Minibinder variants against an LpdD-like protein

The target is the LpdD-like chaperone-like domain-containing protein from Dehalobacter.

Target sequence, possibly a single domain: MNIDIGQDKLALSYDISIIGHDIVIIVTGGKQHIGSIAVGNCGTVTQYTVEGHRDDALAEPLAQEVSKLFNCICLVSAGFHQDNLAKEEIEIVLQNHRQGIRKVVAYLKENYAKRTDSKTN

Starting binder sequence: NNVDIRSSSALLEALAATLERYKETGDYATGRRELESYLRQARALGGRDYVKVIEYVMLFLDRLNARRQAQ

This is the structural model for those sequences.
Amino acid sequence: MNIDIGQDKLALSYDISIIGHDIVIIVTGGKQHIGSIAVGNCGTVTQYTVEGHRDDALAEPLAQEVSKLFNCICLVSAGFHQDNLAKEEIEIVLQNHRQGIRKVVAYLKENYAKRTDSKTN
Amino acid sequence: NNVDIRSSSALLEALAATLERYKETGDYATGRRELESYLRQARALGGRDYVKVIEYVMLFLDRLNARRQAQ
């Protein structure tokens, strides 16, 4: 499942996979790179970061909320990089991410039980 | 070497452990080999979503290593 929030250089894309009882989400934006992975376990998060704090600012809250809400493991990979963002543009990216989290949660509330009751694949 | 990936929780924990070990040791060859073993197991079980996750984590390990070498 793919969800897009925002426009142009400030857009974020969320690719959601339900795997058994657990969830993987890939968040990308700007000059795409892989910057951070967060693993949430029922609200407790362990994080691995290659670079900038913007990637960890995206991965951690999403992994925490999803893993707590669905009582599961949630792996989030975040890669966002954009040169020369103004403070206002950084805040727009963070606002887009908050909206993205809400849309991801809404999708999972509707679809998680259907997938977790299914066969192993 | 032989993680039981039939449990999604066991797989995700194993992937996290591989990344953590790499961050601590810088041992790319071992980390890559572990991920390749998980990938072979996932393919044999027909776990298409597991394959995607493992392939993504392999790309992430490769980027971590490339950055370490560029420093």

All structures and binding outcomes here are computed predictions, and none has been measured.

Round 1. The Ser8Phe, Leu59Met variant is predicted to bind more strongly than the starting design. Binder Ser8, in helix 1, hydrogen-bonds to target Asp22 and the backbone of target Ile19. Phenylalanine gives up those bonds but stays against both residues and reaches target Val24. Met59, in helix 3, rests on target Ile34 as leucine does, while binder Tyr50 leaves target Ile19. Added hydrophobic burial may help, though neither mutation is isolated. This becomes the current lead.

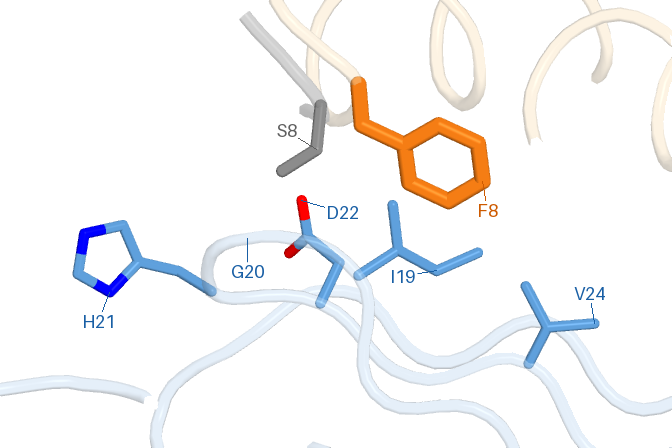
Ser8Phe, with the old side chain in gray, the new one in orange, and target residues including Ile19, Asp22 and Val24 in blue. Throughout, dashed lines are the polar contacts of just the one model drawn; the description keeps to bonds found in a majority of the models.

Round 2. Logged Leu12Gln. Predicted affinity for the target: much worse. Binder Leu12 lies against target Asp22, Ile73 and Leu75, whereas the glutamine variant cannot be placed reliably. A polar amide presumably fits poorly between two aliphatic strand residues. The current lead stays.

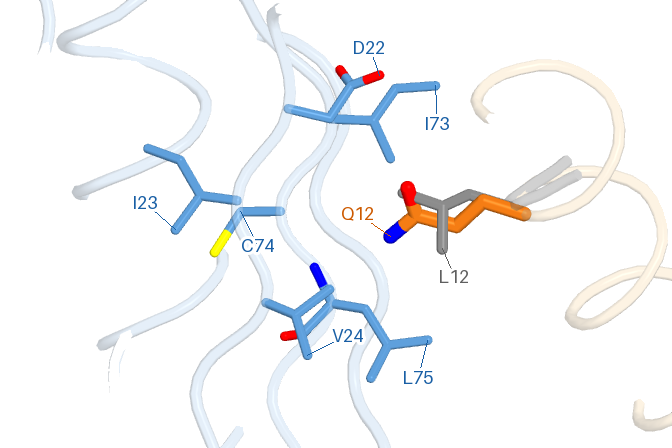
Leu12Gln laid onto the earlier design's pose, near target Asp22, Ile73 and Leu75.

Round 3. With Ser9His and Tyr56Glu, the binder is predicted to hold the target more firmly. Like serine, His9 hydrogen-bonds to target Asp22, but it also leans on that residue and on target Ile73, which binder Glu13 no longer touches. Glu56 keeps tyrosine's contacts with target Ile26 and Ile34 and adds a hydrogen bond to target Ser77. Both now combine packing with a polar bond, and either could explain the gain. Both join the current lead.

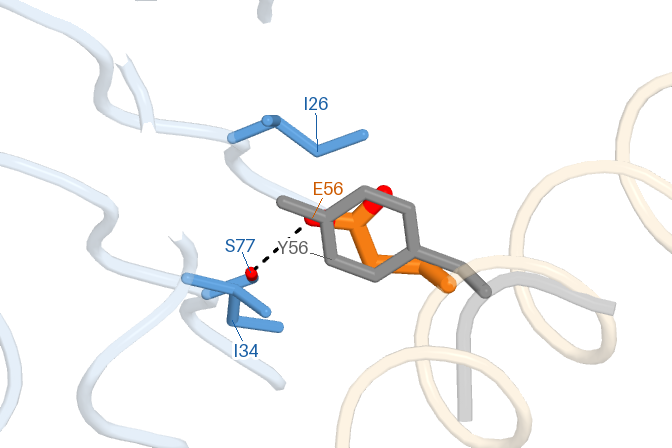
Tyr56Glu beside target Ile26, Ile34 and Ser77.

Round 4. The result for His9Ser: it is expected to bind the target far worse. Serine bonds to target Asp22 through both backbone and side chain but loses histidine's packing against target Asp22 and Ile73. Binder Glu13 and Ala16 regain contact with target Ile73 and Tyr48, respectively, without making up the difference. This lone reversion shows that His9 matters, probably through the surface its ring covers, and the current lead keeps it.

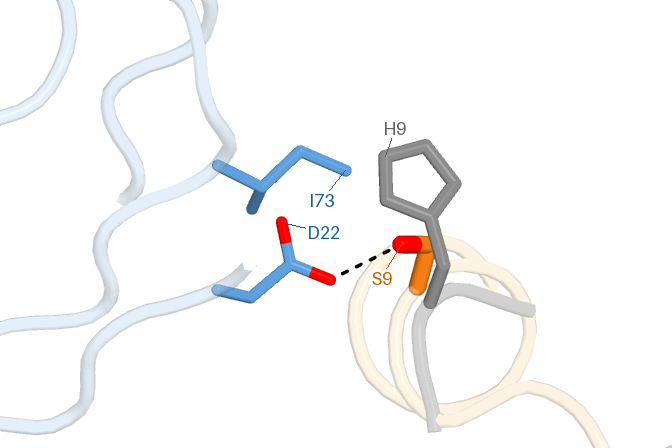
His9Ser beside target Asp22 and Ile73.

Round 5. The His9Ser, Met59Arg variant is predicted to bind much less strongly. Position 9 again keeps its bonding to target Asp22 and loses target Ile73. Arg59, like methionine in the current lead, only grazes target Ile34. The serine is enough to account for a large drop, and arginine offers no evident rescue. Neither is kept.

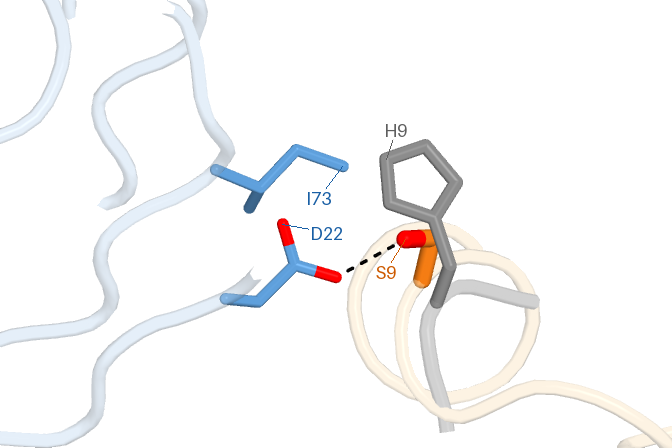
His9Ser with target Asp22 and Ile73.

Round 6. Logged Phe60Ser. Computed affinity: sharply reduced. Binder Phe60 spreads over target Ile34, Gly35, Ser36, Ile37, Tyr48 and Val50, of which serine reaches only Ile37. Other contacts shift too, with binder Arg63 moving from target His33 and Ile34 to Val50. The glycine and serine of this target strand likely leave room for a broad ring that a small polar group cannot fill. Phe60 stays.

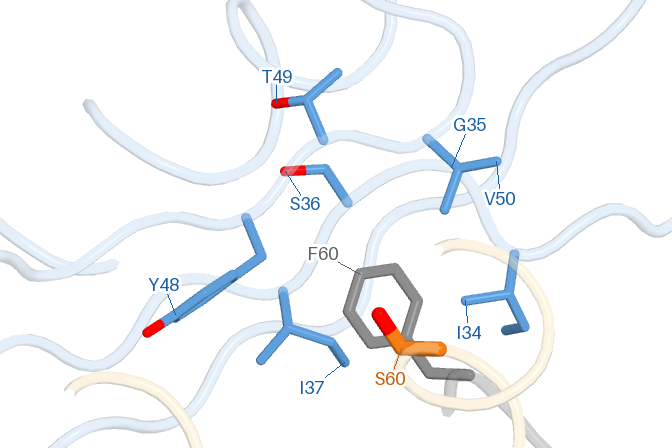
Phe60Ser over target Ile34 to Ile37 and Tyr48 to Val50.

Round 7. With Tyr50Phe, Glu56Thr and Val57Ile, the modelled hold on the target is far weaker. In the current lead, Tyr50 has no steady partner, Glu56 bonds to target Ser77, and Val57 touches target Ile37. The variant yields no trustworthy complex. Threonine may be too short to reach the serine, or isoleucine may crowd its site, but the causes cannot be separated. All three are dropped.

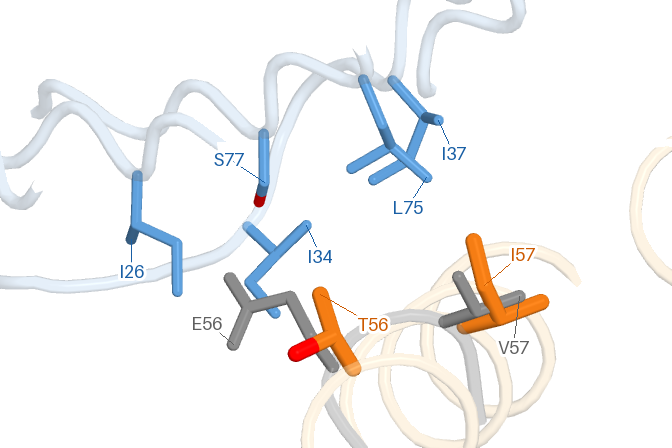
Glu56Thr and Val57Ile near target Ile26, Ile34, Ile37 and Ser77.

Round 8. As for the Asn1Ser, His9Lys variant, it is predicted to bind far worse. Binder position 1 makes no lasting contact in either form, so suspicion falls on Lys9. It keeps target Ile73 but loses target Asp22, despite the complementary charge, and binder Phe60 slips off target Gly35. Taken with the serine results, this suggests that position 9 does best when it engages both target Asp22 and Ile73. The current lead is unchanged.

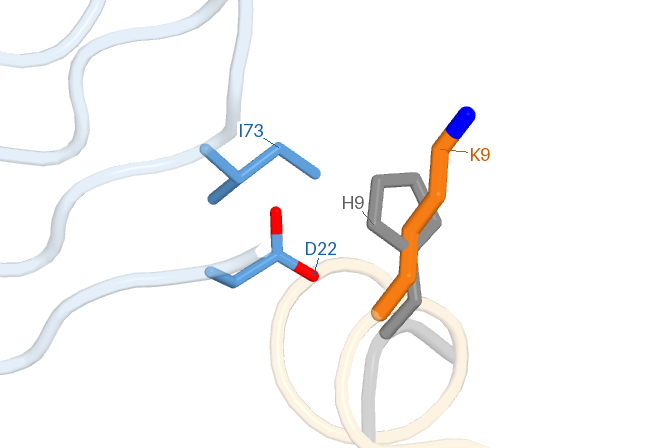
His9Lys beside target Asp22 and Ile73.

Round 9. The Phe8Ser, Asp49Ser, Arg63Ala variant is expected to bind more strongly. Ser8 gives up target Val24 and recovers its hydrogen bonds to target Asp22 and the Ile19 backbone. Ser49 touches target Ile19 as aspartate does. Ala63 trades arginine's packing against target His33 and Ile34 for faint contact with Ile34 and Val50. Binder His9 keeps target Ile73 but now holds Asp22 only through a backbone bond. No single mutation can take the credit, though Phe8 is evidently dispensable. This becomes the current lead.

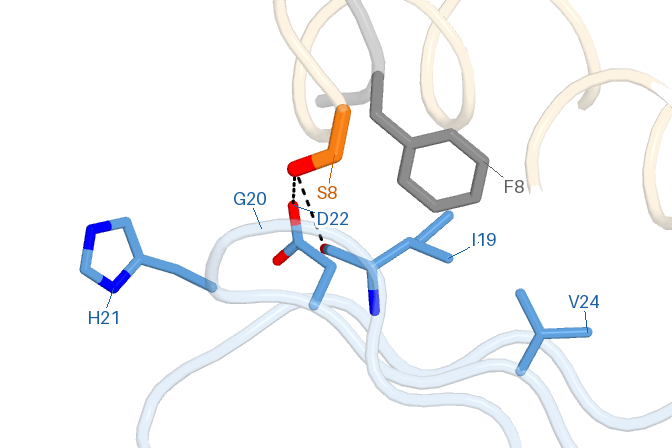
Phe8Ser near target Ile19, Asp22 and Val24.

Round 10. Logged Ala63Glu and Leu64Ala. Predicted affinity: roughly maintained. Glu63 goes beyond alanine's glancing contacts, hydrogen-bonding to target His33 and resting against Val50, while shortening Leu64 removes most of its own contact with target Val50. A gain and a loss may cancel, or both may matter little. The current lead stays.

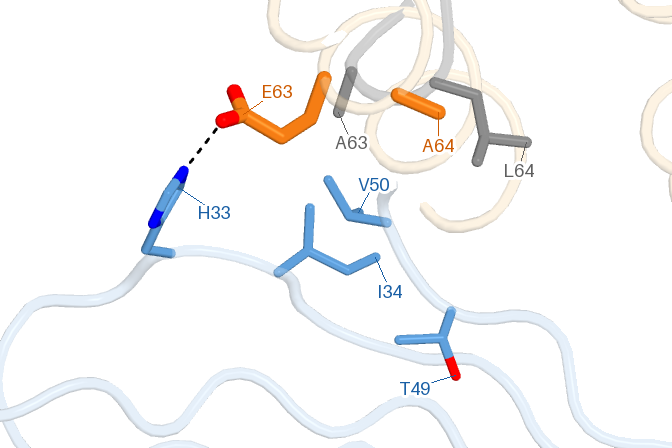
Ala63Glu and Leu64Ala near target His33, Ile34 and Val50.

Round 11. With Glu20Gln and Glu56Leu, the binder is expected to hold the target much less firmly. Gln20 keeps the hydrogen bond to target Tyr48 but no longer packs against it. Leu56 still touches target Ile26, Ile34 and Ser77, yet cannot bond to the serine hydroxyl. That missing bond is a plausible cause, although binder Ser8, Leu19 and Val53 also lose some packing. Neither mutation is kept.

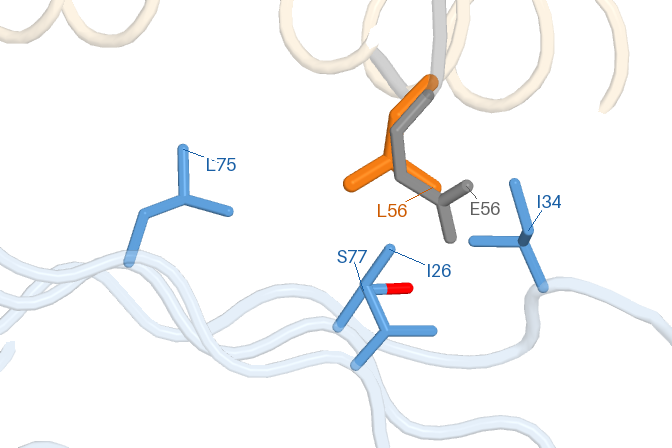
Glu56Leu among target Ile26, Ile34, Leu75 and Ser77.

Round 12. The result for His9Pro with Ala16Phe: predicted binding is far worse. In the current lead, His9 meets target Asp22 and Ile73, and Ala16 sits against target Val39. No dependable binding arrangement emerges for the variant. Proline lacks a backbone amide hydrogen and may distort helix 1, while phenylalanine may be too bulky where a methyl group fits. Both are dropped.

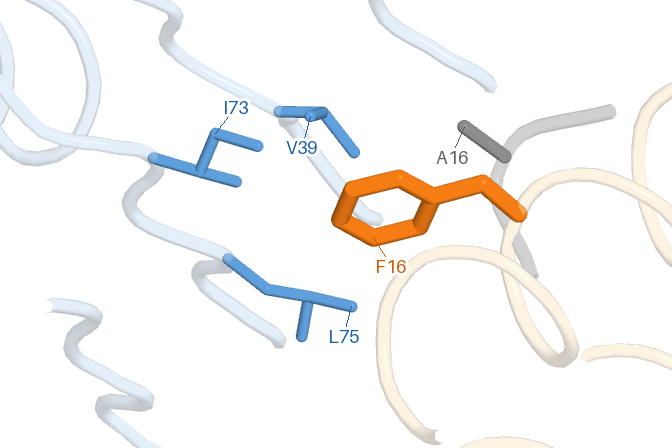
Ala16Phe near target Val39, Ile73 and Leu75.

Round 13. The Leu12Ile, Leu19Phe, Tyr50Met variant is computed to bind much less strongly. In the current lead, Leu12 meets target Asp22, Ile73 and Leu75, binder Leu19 meets target Ile37 and Tyr48, and binder Tyr50 meets target Ile19. The variant's placement is too uncertain to assign contacts. All three replacements are hydrophobic, which suggests that shape also matters at one or more of these sites. The current lead stands.

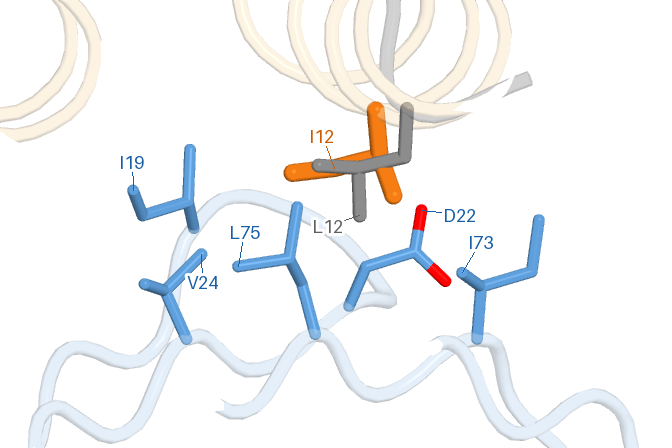
Leu12Ile near target Asp22, Val24, Ile73 and Leu75.

Round 14. Logged His9Ser, Glu20Gln and Leu64Val. Modelled affinity: worsened. Ser9 adds a side-chain bond to target Asp22 but loses Ile73. Gln20 keeps its bond to target Tyr48 without the packing, and Val64 preserves leucine's contact with target Val50. The direction agrees with the other His9Ser variants, though the contacts do not establish why this drop is milder. None is carried forward.

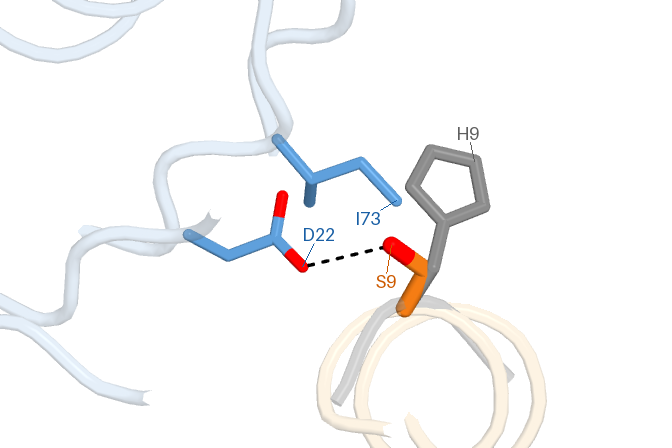
His9Ser next to target Asp22 and Ile73.

Round 15. With Ser49Tyr, Val53Gln and Glu56Tyr, the predicted grip on the target is far looser. In the current lead, Ser49 touches target Ile19, Val53 lies on target Val24 and Leu75, and Glu56 bonds to target Ser77. The variant has no well-defined bound position. A polar amide on a hydrophobic patch could be responsible, as could the bulk of two tyrosines or the loss of glutamate's bond. The current lead stays.

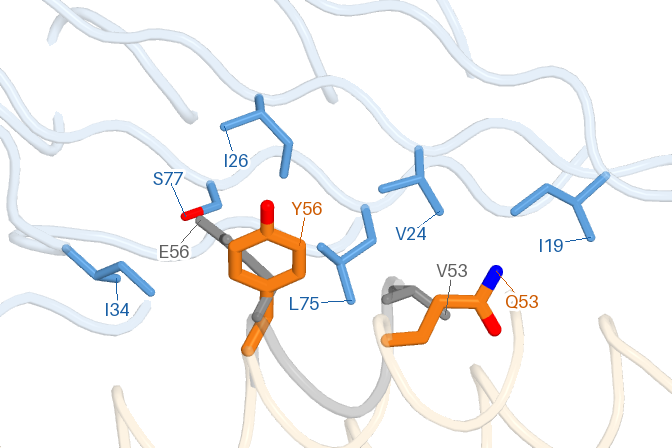
Glu56Tyr and Val53Gln near target Val24, Ile26, Leu75 and Ser77.

Round 16. As for the Leu12Phe, Ala63Leu variant, it is expected to bind far worse. Its complex cannot be modelled with confidence. Binder Ala63 only brushes target Ile34 and Val50, and that position accommodates arginine and glutamate in other variants. The likelier cause is therefore Phe12, whose ring may not fit leucine's place against target Asp22, Ile73 and Leu75. Neither is kept.

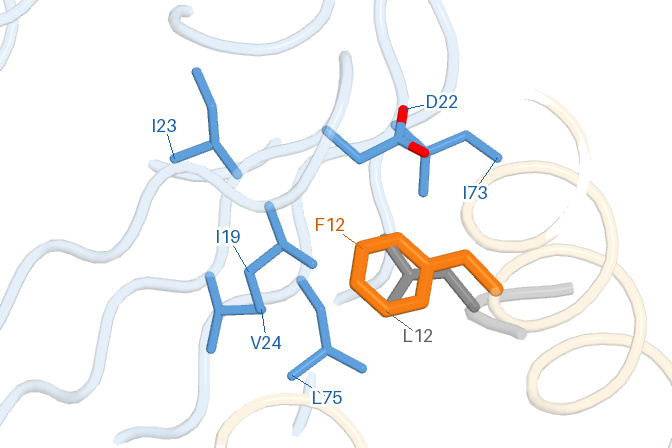
Leu12Phe near target Asp22, Val24, Ile73 and Leu75.

Round 17. The Gly47Ser variant is predicted to bind more strongly. This residue lies in the binder loop before helix 3 and has no steady target contact as either glycine or serine, so contacts do not explain the gain. Serine might make the loop less flexible and help position the helix, but that is conjecture. Ser47 joins the current lead.

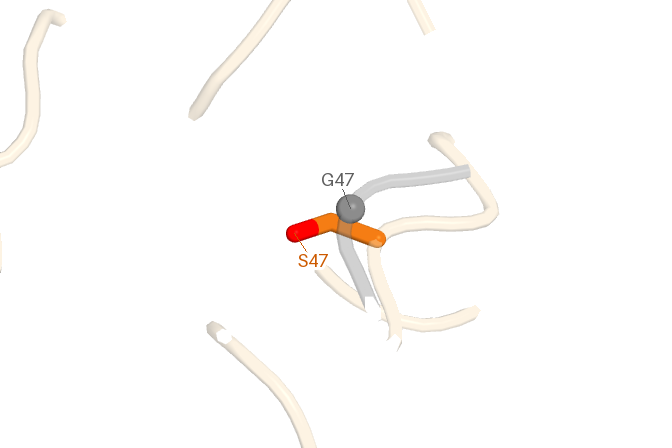
Gly47Ser, with no target residue near enough to be drawn.

Round 18. Logged Leu19Asp and Ala63Glu. Predicted affinity: greatly worsened. Binder Leu19 normally covers target Ile37 and Tyr48, Ala63 only skims target Ile34 and Val50, and the variant settles into no reliable complex. Since Glu63 is tolerated alongside Ala64 in round 10, the probable cause is the cost of burying aspartate's charge against a nonpolar surface. The current lead is unchanged.

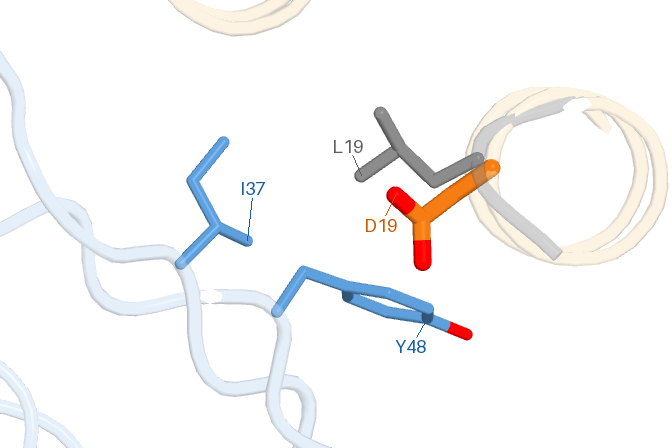
Leu19Asp laid onto the earlier design's pose, beside target Ile37 and Tyr48.

Round 19. With Leu19Ile, the binder is predicted to hold the target about as firmly. Isoleucine keeps leucine's contacts with target Ile37 and Tyr48. Binder Glu20 gains packing against target Tyr48, while binder Ala16 loses target Val39. The site appears to accept either of these similarly sized aliphatic side chains. The current lead retains leucine.

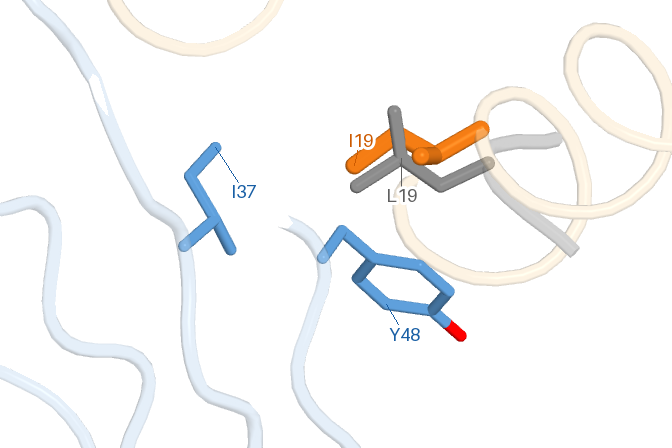
Leu19Ile beside target Ile37 and Tyr48.

The best design of the series is the round 17 variant, which differs from the start by Ser9His, Gly47Ser, Asp49Ser, Tyr56Glu, Leu59Met and Arg63Ala. It is predicted to bind far better than the starting design, and its interface is modelled with confidence.

Final binder sequence: NNVDIRSSHALLEALAATLERYKETGDYATGRRELESYLRQARALGSRSYVKVIEEVMMFLDALNARRQAQ

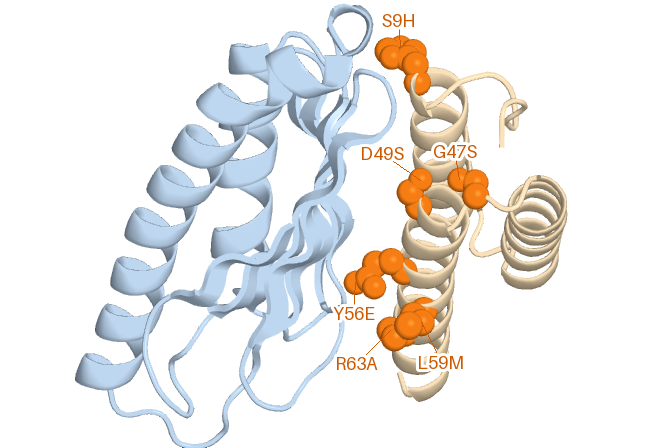
The whole final complex, with the target in pale blue, the binder in pale orange, and side chains that differ from the start as orange spheres.

The predictions favor a binder whose helices 1 and 3 cover the target's hydrophobic strands with well-fitted nonpolar side chains, flanked by polar bonds. On helix 1, that means leucine at position 12 against target Ile73 and Leu75, leucine or isoleucine at 19 against target Ile37 and Tyr48, and probably a small residue at 16 facing target Val39. Histidine is preferred at binder position 9, where it spans target Asp22 and Ile73. Binder Ser8 and Glu20 add hydrogen bonds to target Asp22 and Tyr48, respectively.

On helix 3, the predictions favor the broad ring of Phe60 over target Ile34 to Ile37, along with Val53 on target Val24 and Leu75 and a Glu56 that bonds to target Ser77. The evidence for those last two comes only from combined mutations. Binder positions 59, 63 and 64 appear more permissive, and serine is preferred to glycine at loop position 47. In the best design, binder Lys52 also forms a salt bridge with target Asp15, and binder Arg67 and Gln71 bond to target Glu51, though none of these is tested by mutation.

The predictions argue most directly against glutamine at binder position 12 and serine at 9 or 60. With less certainty, they also disfavor reshaping Leu12, putting lysine or proline at 9, adding bulk at 16, placing a charge at 19 or a polar group at 53, and replacing Glu56 with a side chain that does not bond to target Ser77.